The target is HrpA, an ATP-dependent RNA helicase from Gammaproteobacteria, and the sequence used here may be a single domain of it.

Target sequence: MNDITVEIAQKVEEILTFTHTLNQRLKGKMDFTMAFALSDIKSQLSGLVYQGFVQKSGYHRLPDLLRYLQAIDKRIDKLAQDVNRDRAAMLRVEQVQQTYQQLLVKLLKSKPIPDEVAEIRYMIEELRVSLFAQQLGTKYQVSDKRILNLIQQF

The starting design, a 92-residue minibinder: QEEEPEEILEELFEEYGVDEEEAEKVERGAVLVLVFLDVSSGDDDDDDEALREFFDDLEAFAEDDDDEDSPYLVTIIALRLLIFLLRRRRRR

The predicted pose of the binder on its target:
């Protein structure tokens, strides 16, 4: 109990502290050329850390969430250097996100969403790591094409 | 001599710059920590459920807070206190 509870509590504390730091960075980084990227980052953050995220994500996912937050931090570091490169990568993710959302809408009409489909949400976060913060490494090999092909199987 | 939870909280207040309005909320969060430690001290089989209830209670408490400047502060400090007290309990 105590060792596992400490690990969970420590990971949640790290996640919340890092999120606070990211929110402070986002307040201080206002530039017209970066507006789309900053909006995308804020949207991503709201999907990672929200009321109930610990139980919804599950304890096993918490280390992944922290790594995704660290990838946002690296993306912000690089953003001013090449805003156009960031926008191109962002658009690749948006295509996958839209296709995934269409699958979710289709499936909710008729039956519970399979766990394999629910996992695709985190594959999209791994894609973001690969495109914006490759130095952190991904949990597995991932690409837009690989995710889109998987979505078509449902 | 072991530090009392109140002494640990005072150190955390200084670390995070907790003001008078925030202190009451943080102290109420600390009560949730102490309750959780009391409930969870004996049985391993219910620890996952107790921990789930702890996070649910802590998040519900923070939700009642309209202060957008510190939505995570209460939770972060409560978790720091919990971690400290659990690690101290483990060393015994």
């Amino acid at each position: 109990m105590n060792d596992i509870t400490v690990e969970i509590a420590q990971k949640v504390e790290e996640i919340l502290t890092f999120t606070h730091t990211l929110n402070q960075r986002l307040k201080g980084k206002m530039d017209f050329t970066m507006a789309f990227a900053l909006s995308d980052i804020k949207s991503q953050l709201s999907g990672l850390v929200y009321q109930g995220f610990v139980q919804k994500s599950g304890y096993h996912r918490l280390p992944d969430l922290l790594r995704y937050l660290q990838a946002i931090d690296k993306r912000i570091d690089k953003l001013a250097q090449d805003v156009n490169r960031d926008r191109a990568a962002m658009l690749r993710v948006e295509q996958v996100q839209q296709t995934y959302q269409q699958l979710l809408v289709k499936l909710l009409k008729s039956k519970p969403i399979p766990d394999e489909v629910a996992e695709i949400r985190y594959m999209i976060e791994e894609l973001r790591v690969s495109l914006f913060a490759q130095q952190l490494g991904t949990k597995y090999q991932v690409s837009d094409k690989r995710i889109l092909n998987l979505i078509q199987q449902f | 001599q072991e530090e009392e939870p109140e002494e640990i909280l005072e150190e955390l207040f200084e670390e995070y710059g907790v003001d008078e309005e925030e202190a009451e909320k943080v102290e109420r969060g600390a009560v949730l920590v102490l309750v959780f430690l009391d409930v969870s001290s004996g049985d391993d089989d219910d620890d996952d459920e107790a921990l789930r209830e702890f996070f649910d209670d802590l998040e519900a408490f923070a939700e009642d807070d309209d202060d957008e400047d510190s939505p995570y502060l209460v939770t972060i400090i409560a978790l720091r206190l919990l971690i400290f007290l659990l690690r101290r309990r483990r060393r015994r």

The site on the target runs along a helix from I4 to N23 and takes in a neighboring stretch of loop and helix from V49 to Y59. It mixes nonpolar side chains, such as I8, V12, L16 and V54, with polar ones, such as Q10, E13, Q51 and Q55. The binder meets it mainly with its third and fourth helices.

All the structures here are modeled, so every effect on binding should be read as a prediction. Each mutant is compared with the reference, meaning the best design so far, which at first is the starting design. Mutations always name binder residues.

What does A60D do on the binder's third helix? It scores level with the reference, which stays as it is. The alanine has no consistent contact with the target, while the aspartate forms a hydrogen bond to target Q51. Elsewhere, binder L79 loses touch with target A9. An extra hydrogen bond need not pay, perhaps because water already serves an exposed glutamine about as well.

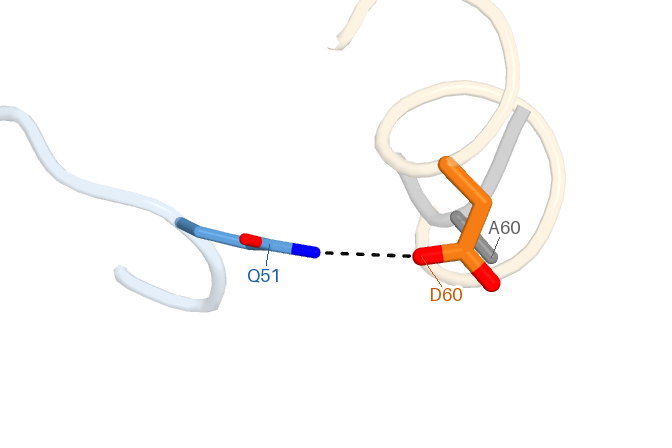
A60D beside target Q51, with the old side chain in gray, the new one in orange and target residues in blue. Here and below, any dashes link polar atoms that lie close in one sampled model; a bond that most other predictions lack is treated as absent in the text.

How does F55L+E59D+Y72E fare? It brings a large predicted loss. Binder F55 spans target I8, V12 and V54, whereas the leucine reaches only V54. Binder E59 hydrogen-bonds to the backbone of target G52, but D59 here merely grazes target Q51. Binder Y72 lies against target L16, T19 and V49, and the glutamate trades these for contact with H20 and a hydrogen bond to N23. Removing both aromatic rings from largely nonpolar surfaces is a likely cause, though the mutations are not tested separately.

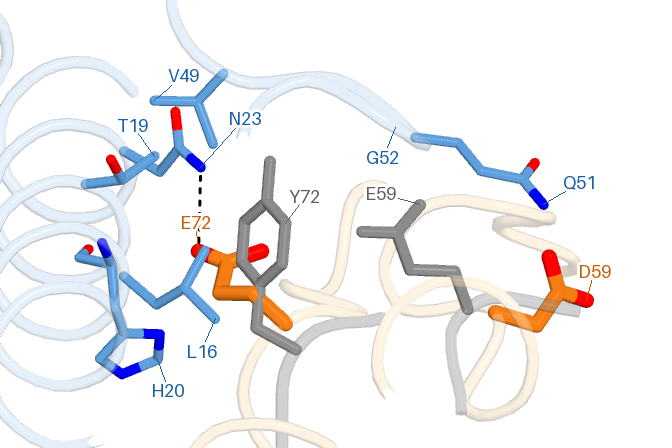
Y72E and E59D, with target L16, T19, H20, N23, V49, Q51 and G52.

What happens with I76E+R87F+R89N, all on the fourth helix? This mutant scores far below the reference, and the model cannot place it reliably on the target. In the reference, binder I76 rests on target L16, R87 touches target V6 and hydrogen-bonds to Q10, and R89 hydrogen-bonds to target N2. A charge next to leucine could be costly, as could the loss of the arginines' polar contacts, but there are no dependable new contacts to tell us.

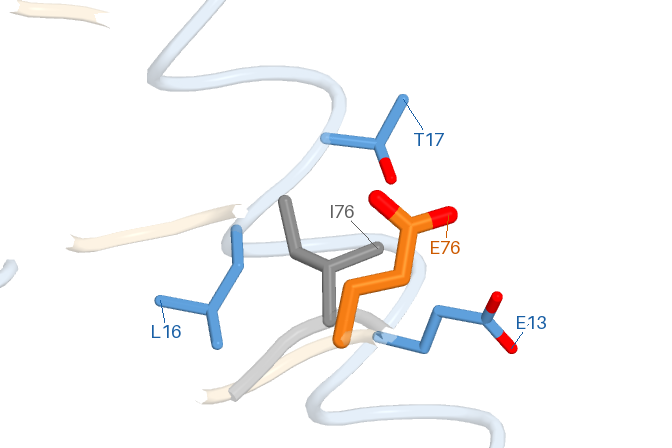
I76E, with target E13, L16 and T17.

And if the only mutation is E63A? The prediction hardly moves, and the reference is kept. Binder E63 both touches target Q51 and hydrogen-bonds to it, while alanine retains just the touch. Since adding a bond to Q51 through A60D also changes little, hydrogen bonds to this glutamine seem to carry little weight.

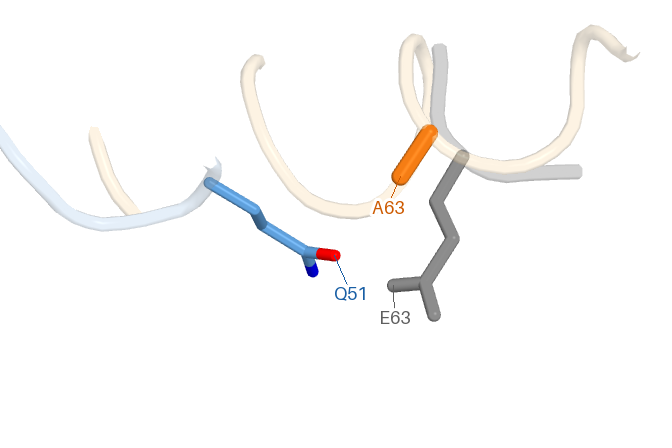
E63A next to target Q51.

Where does L79A+R89Y+R90K land? It falls far below the reference, with no trustworthy model of the complex. Binder L79 ordinarily covers target A9, V12 and E13, R89 bonds to target N2, and R90 makes a salt bridge with target D3. Alanine may leave a hollow in the middle of the fourth helix's contact face, although the two arginine replacements could also contribute.

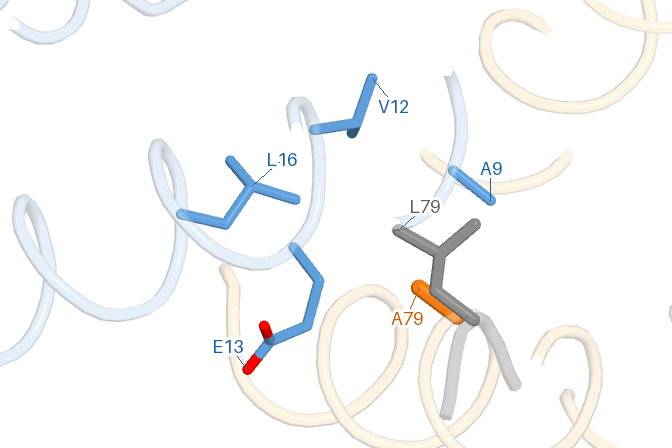
L79A, with target A9, V12, E13 and L16.

What comes of L51K? The result is a predicted loss. Binder L51 sits against target T5, I8 and Y59, but lysine only brushes I4, T5 and Y59. A new contact between binder F55 and target A9 does not make up the difference. This single mutation suggests that the spot needs a nonpolar side chain, since a charged tip is better off in water than beside I8.

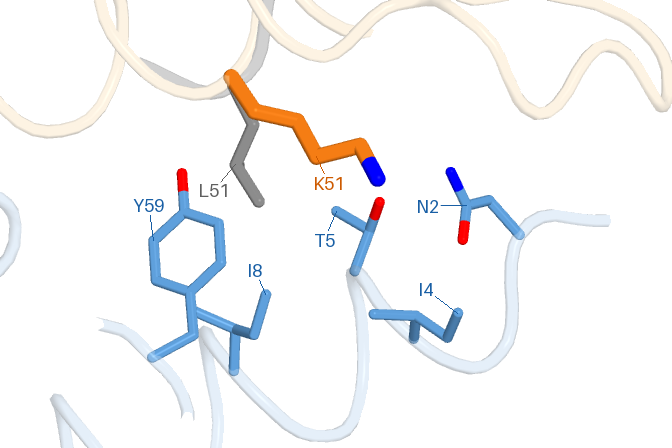
L51K, with target N2, I4, T5, I8 and Y59.

How about I83R? It scores below the reference. Like the isoleucine, the arginine touches target A9 and Q10, and it adds a salt bridge to target E13. Binder F36 also picks up target M1, but binder L51 loses target I8 and binder R87 loses its hydrogen bond to Q10. The salt bridge apparently fails to repay the disturbance of fitting a long, charged side chain where a compact, nonpolar one sits.

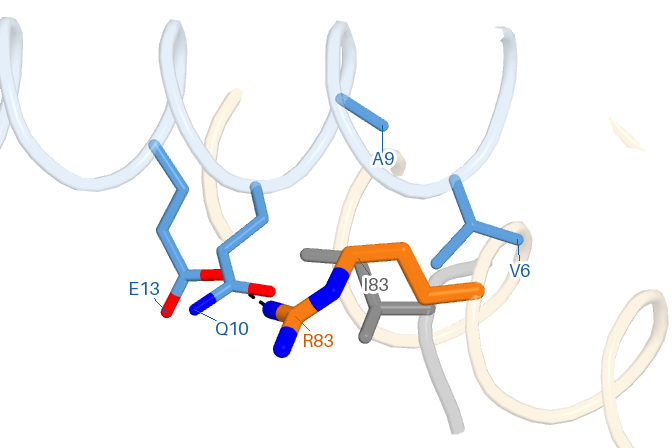
I83R, with target V6, A9, Q10 and E13.

What is the effect of D48E? The predicted binding is essentially unchanged, so the mutation is not kept. Binder D48 just skims target Y59, and the longer glutamate makes no lasting contact. Neither acid engages the target much, which probably leaves little to gain or lose in the swap.

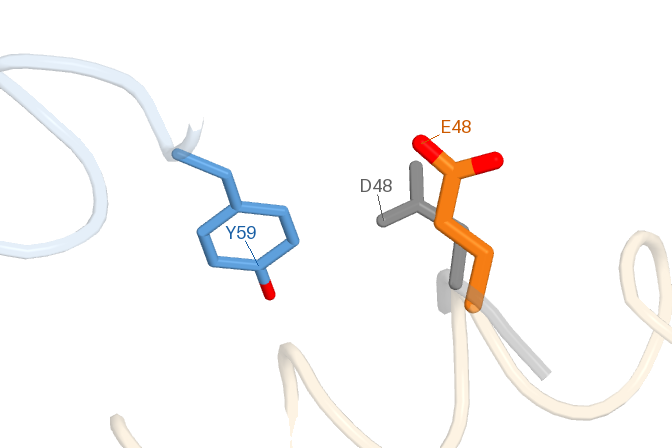
D48E near target Y59.

What should we expect from Y16N+E59Y+T75N? This mutant gives a predicted loss. On the binder's first helix, Y16 has only a faint contact with target E13, and asparagine has no stable one. The tyrosine at binder position 59 leans on target Y50 and Q51 but gives up the hydrogen bond to the G52 backbone. Binder T75 touches target L16, which N75 scarcely reaches.

Other contacts shift too: binder E68 gains a salt bridge to target K27, and binder D69 and Y72 meet target H20, while Y72 leaves target V49 and L79 leaves target A9. The lost backbone bond and the looser cover over L16 are plausible causes, but neither is isolated.

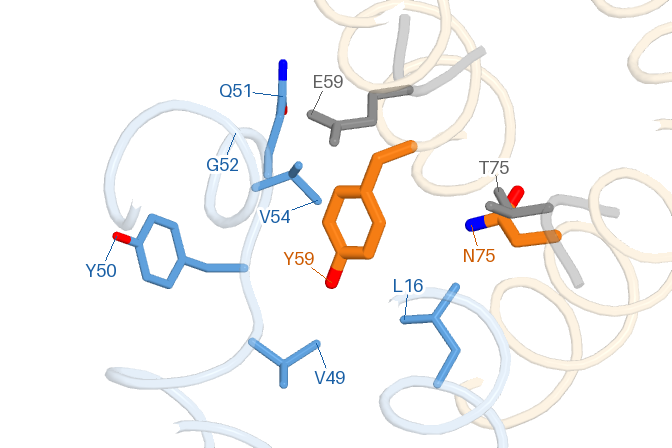
E59Y and T75N, with target L16, V49, Y50, Q51, G52 and V54.

How does the binder respond to D47M+T75F+I83H? The predicted loss is large, and its position on the target becomes uncertain. In the reference, binder D47 touches target M1, T75 touches L16, and I83 touches A9 and Q10. Rigid rings at positions 75 and 83 might crowd the target helix, but the model cannot show which mutation is responsible.

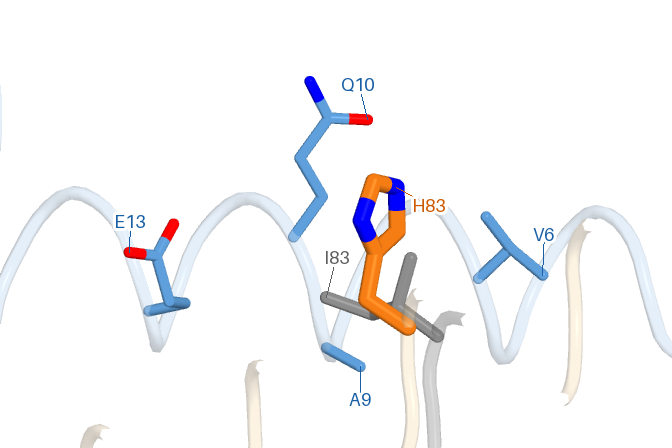
I83H, with target V6, A9, Q10 and E13.

What does R52S change? It scores about even with the reference and is left behind. Binder R52 lies along target Q55, and serine hydrogen-bonds to that residue instead, while binder E63 loses its close packing with target Q51. The arginine's length and charge therefore seem dispensable here.

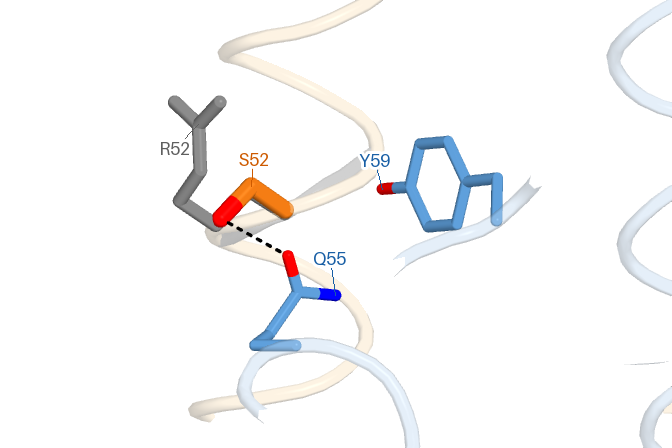
R52S, with target Q55 and Y59.

What about I83Y on its own? It scores far below the reference, and no reliable bound arrangement emerges. Here the loss belongs to a single position, where isoleucine fits against target A9 and Q10. Alongside the arginine mutant and the one containing histidine, this suggests that position 83 has little tolerance for larger or more polar side chains.

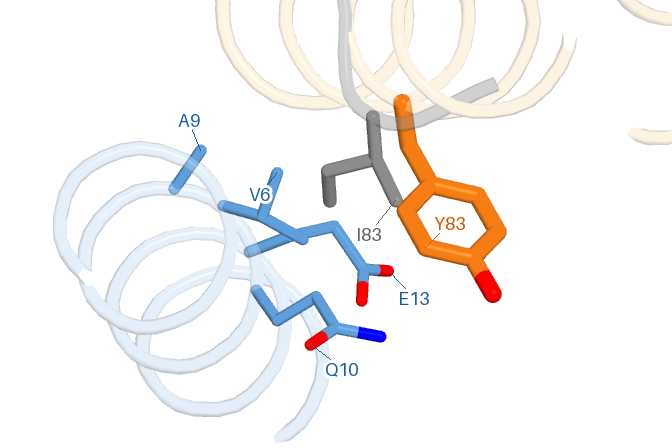
I83Y, with target V6, A9, Q10 and E13.

How does E59D+T75K+R90A compare? It yields a predicted gain and becomes the reference. Binder D59 keeps the hydrogen bond to the target's G52 backbone and adds contact with Q51. K75 touches target L16 as threonine did, presumably through its hydrocarbon stem, and A90 gives up the salt bridge to target D3. Binder Y72 shifts from target V49 toward H20, and I76 gains target T17.

A better-seated fourth helix may explain the gain, though no single mutation can take the credit. Notice that E59D also appears in the poorly scoring F55L+E59D+Y72E, where the G52 bond is absent, so its contacts depend on what accompanies it.

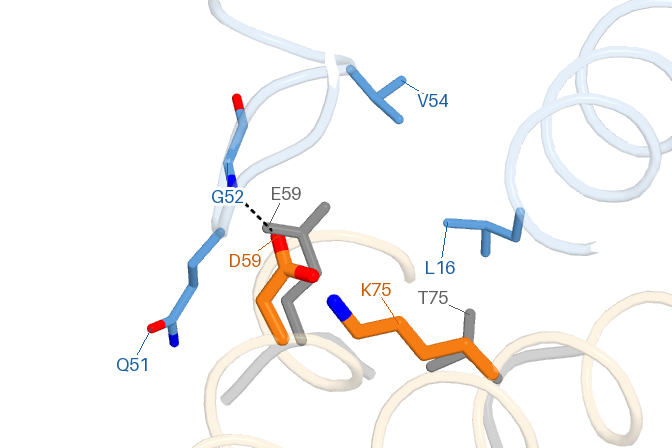
E59D and T75K, with target L16, Q51, G52 and V54.

Starting from this reference, what does D48V+L79V+R87K do? It scores above it, and all three mutations are carried forward. Where binder D48 only skims target Y59, valine nestles against target I4 and Y59 and makes a backbone hydrogen bond with Y59. Binder V79 holds target A9 and E13 but lets go of V12, and K87 keeps target V6 without the bond to Q10.

Binder D44 now reaches target I4, D56 reaches Q55, and R52 forms a backbone bond with target Y59, while L51 loses Y59 and E63 loses its bond to Q51. Replacing an acid with valine beside nonpolar target residues is an appealing explanation, given that D48E changes little, but it remains an inference.

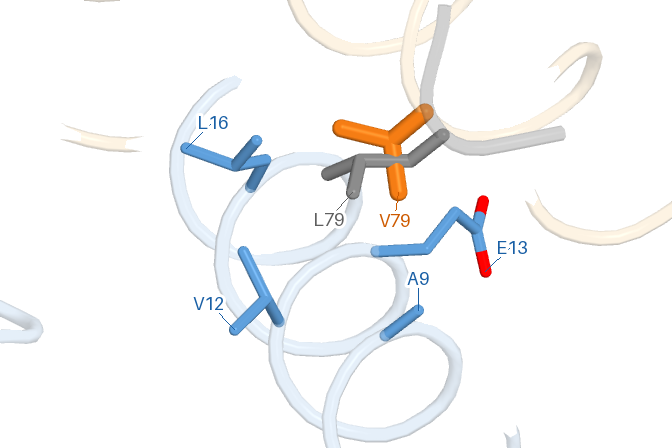
L79V, with target A9, V12, E13 and L16.

And what does R52M do in this setting? It gives a predicted gain and takes over as the reference. Binder R52 touches target Q55 and Y59, with a backbone bond to the latter. Methionine lacks that bond but keeps both contacts and extends to target I8 and V54. Binder V48 also gains target I8 while losing its own backbone bond, F55 gains target A9, and D56 hydrogen-bonds to target Q55. A flexible, nonpolar side chain seems to fill this hydrophobic patch in a way that neither arginine nor, in the earlier background, serine does.

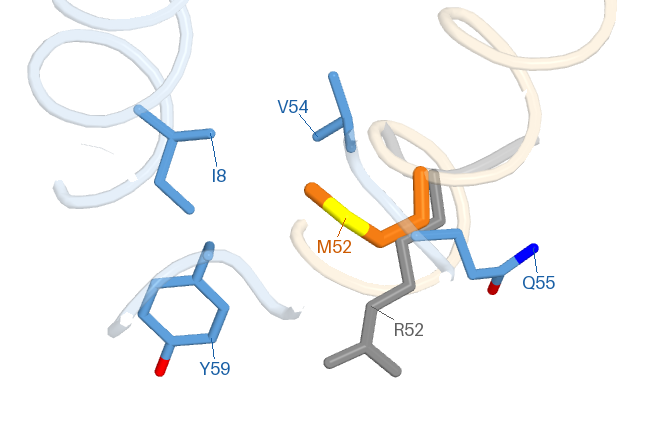
R52M, with target I8, V54, Q55 and Y59.

The best design overall is this last mutant, D48V+R52M+E59D+T75K+L79V+R87K+R90A relative to the start. It scores far above the starting design, and its interface is modeled with confidence.

Final sequence: QEEEPEEILEELFEEYGVDEEEAEKVERGAVLVLVFLDVSSGDDDDDVEALMEFFDDLDAFAEDDDDEDSPYLVKIIAVRLLIFLLKRRARR

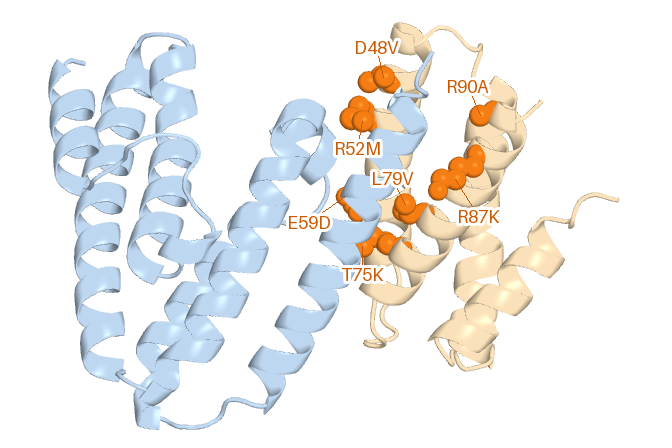
The whole final complex, with the target in pale blue, the binder in pale orange and the side chains that differ from the start as orange spheres.

So what does this target want from a binder? On the third helix, the predictions favor nonpolar side chains at V48, L51, M52 and F55, covering the patch formed by target I4, I8, V12, V54 and Y59. Single mutations support this at positions 51 and 52, while the evidence at 48 and 55 comes from combinations. Beside the patch, they favor an acid at binder position 59 that can reach the target's G52 backbone.

On the fourth helix, the favored designs keep aromatic Y72 and aliphatic I76 over target L16, valine or leucine at 79 against target A9 and E13, and isoleucine at 83 against target A9 and Q10. The models argue against lysine at 51 and long or aromatic side chains at 83, and less directly against acids at 72 or 76 and alanine at 79. Hydrogen bonds to target Q51 and the salt bridge to target D3 appear optional, so the predictions favor securing a close nonpolar fit before adding polar contacts around the rim.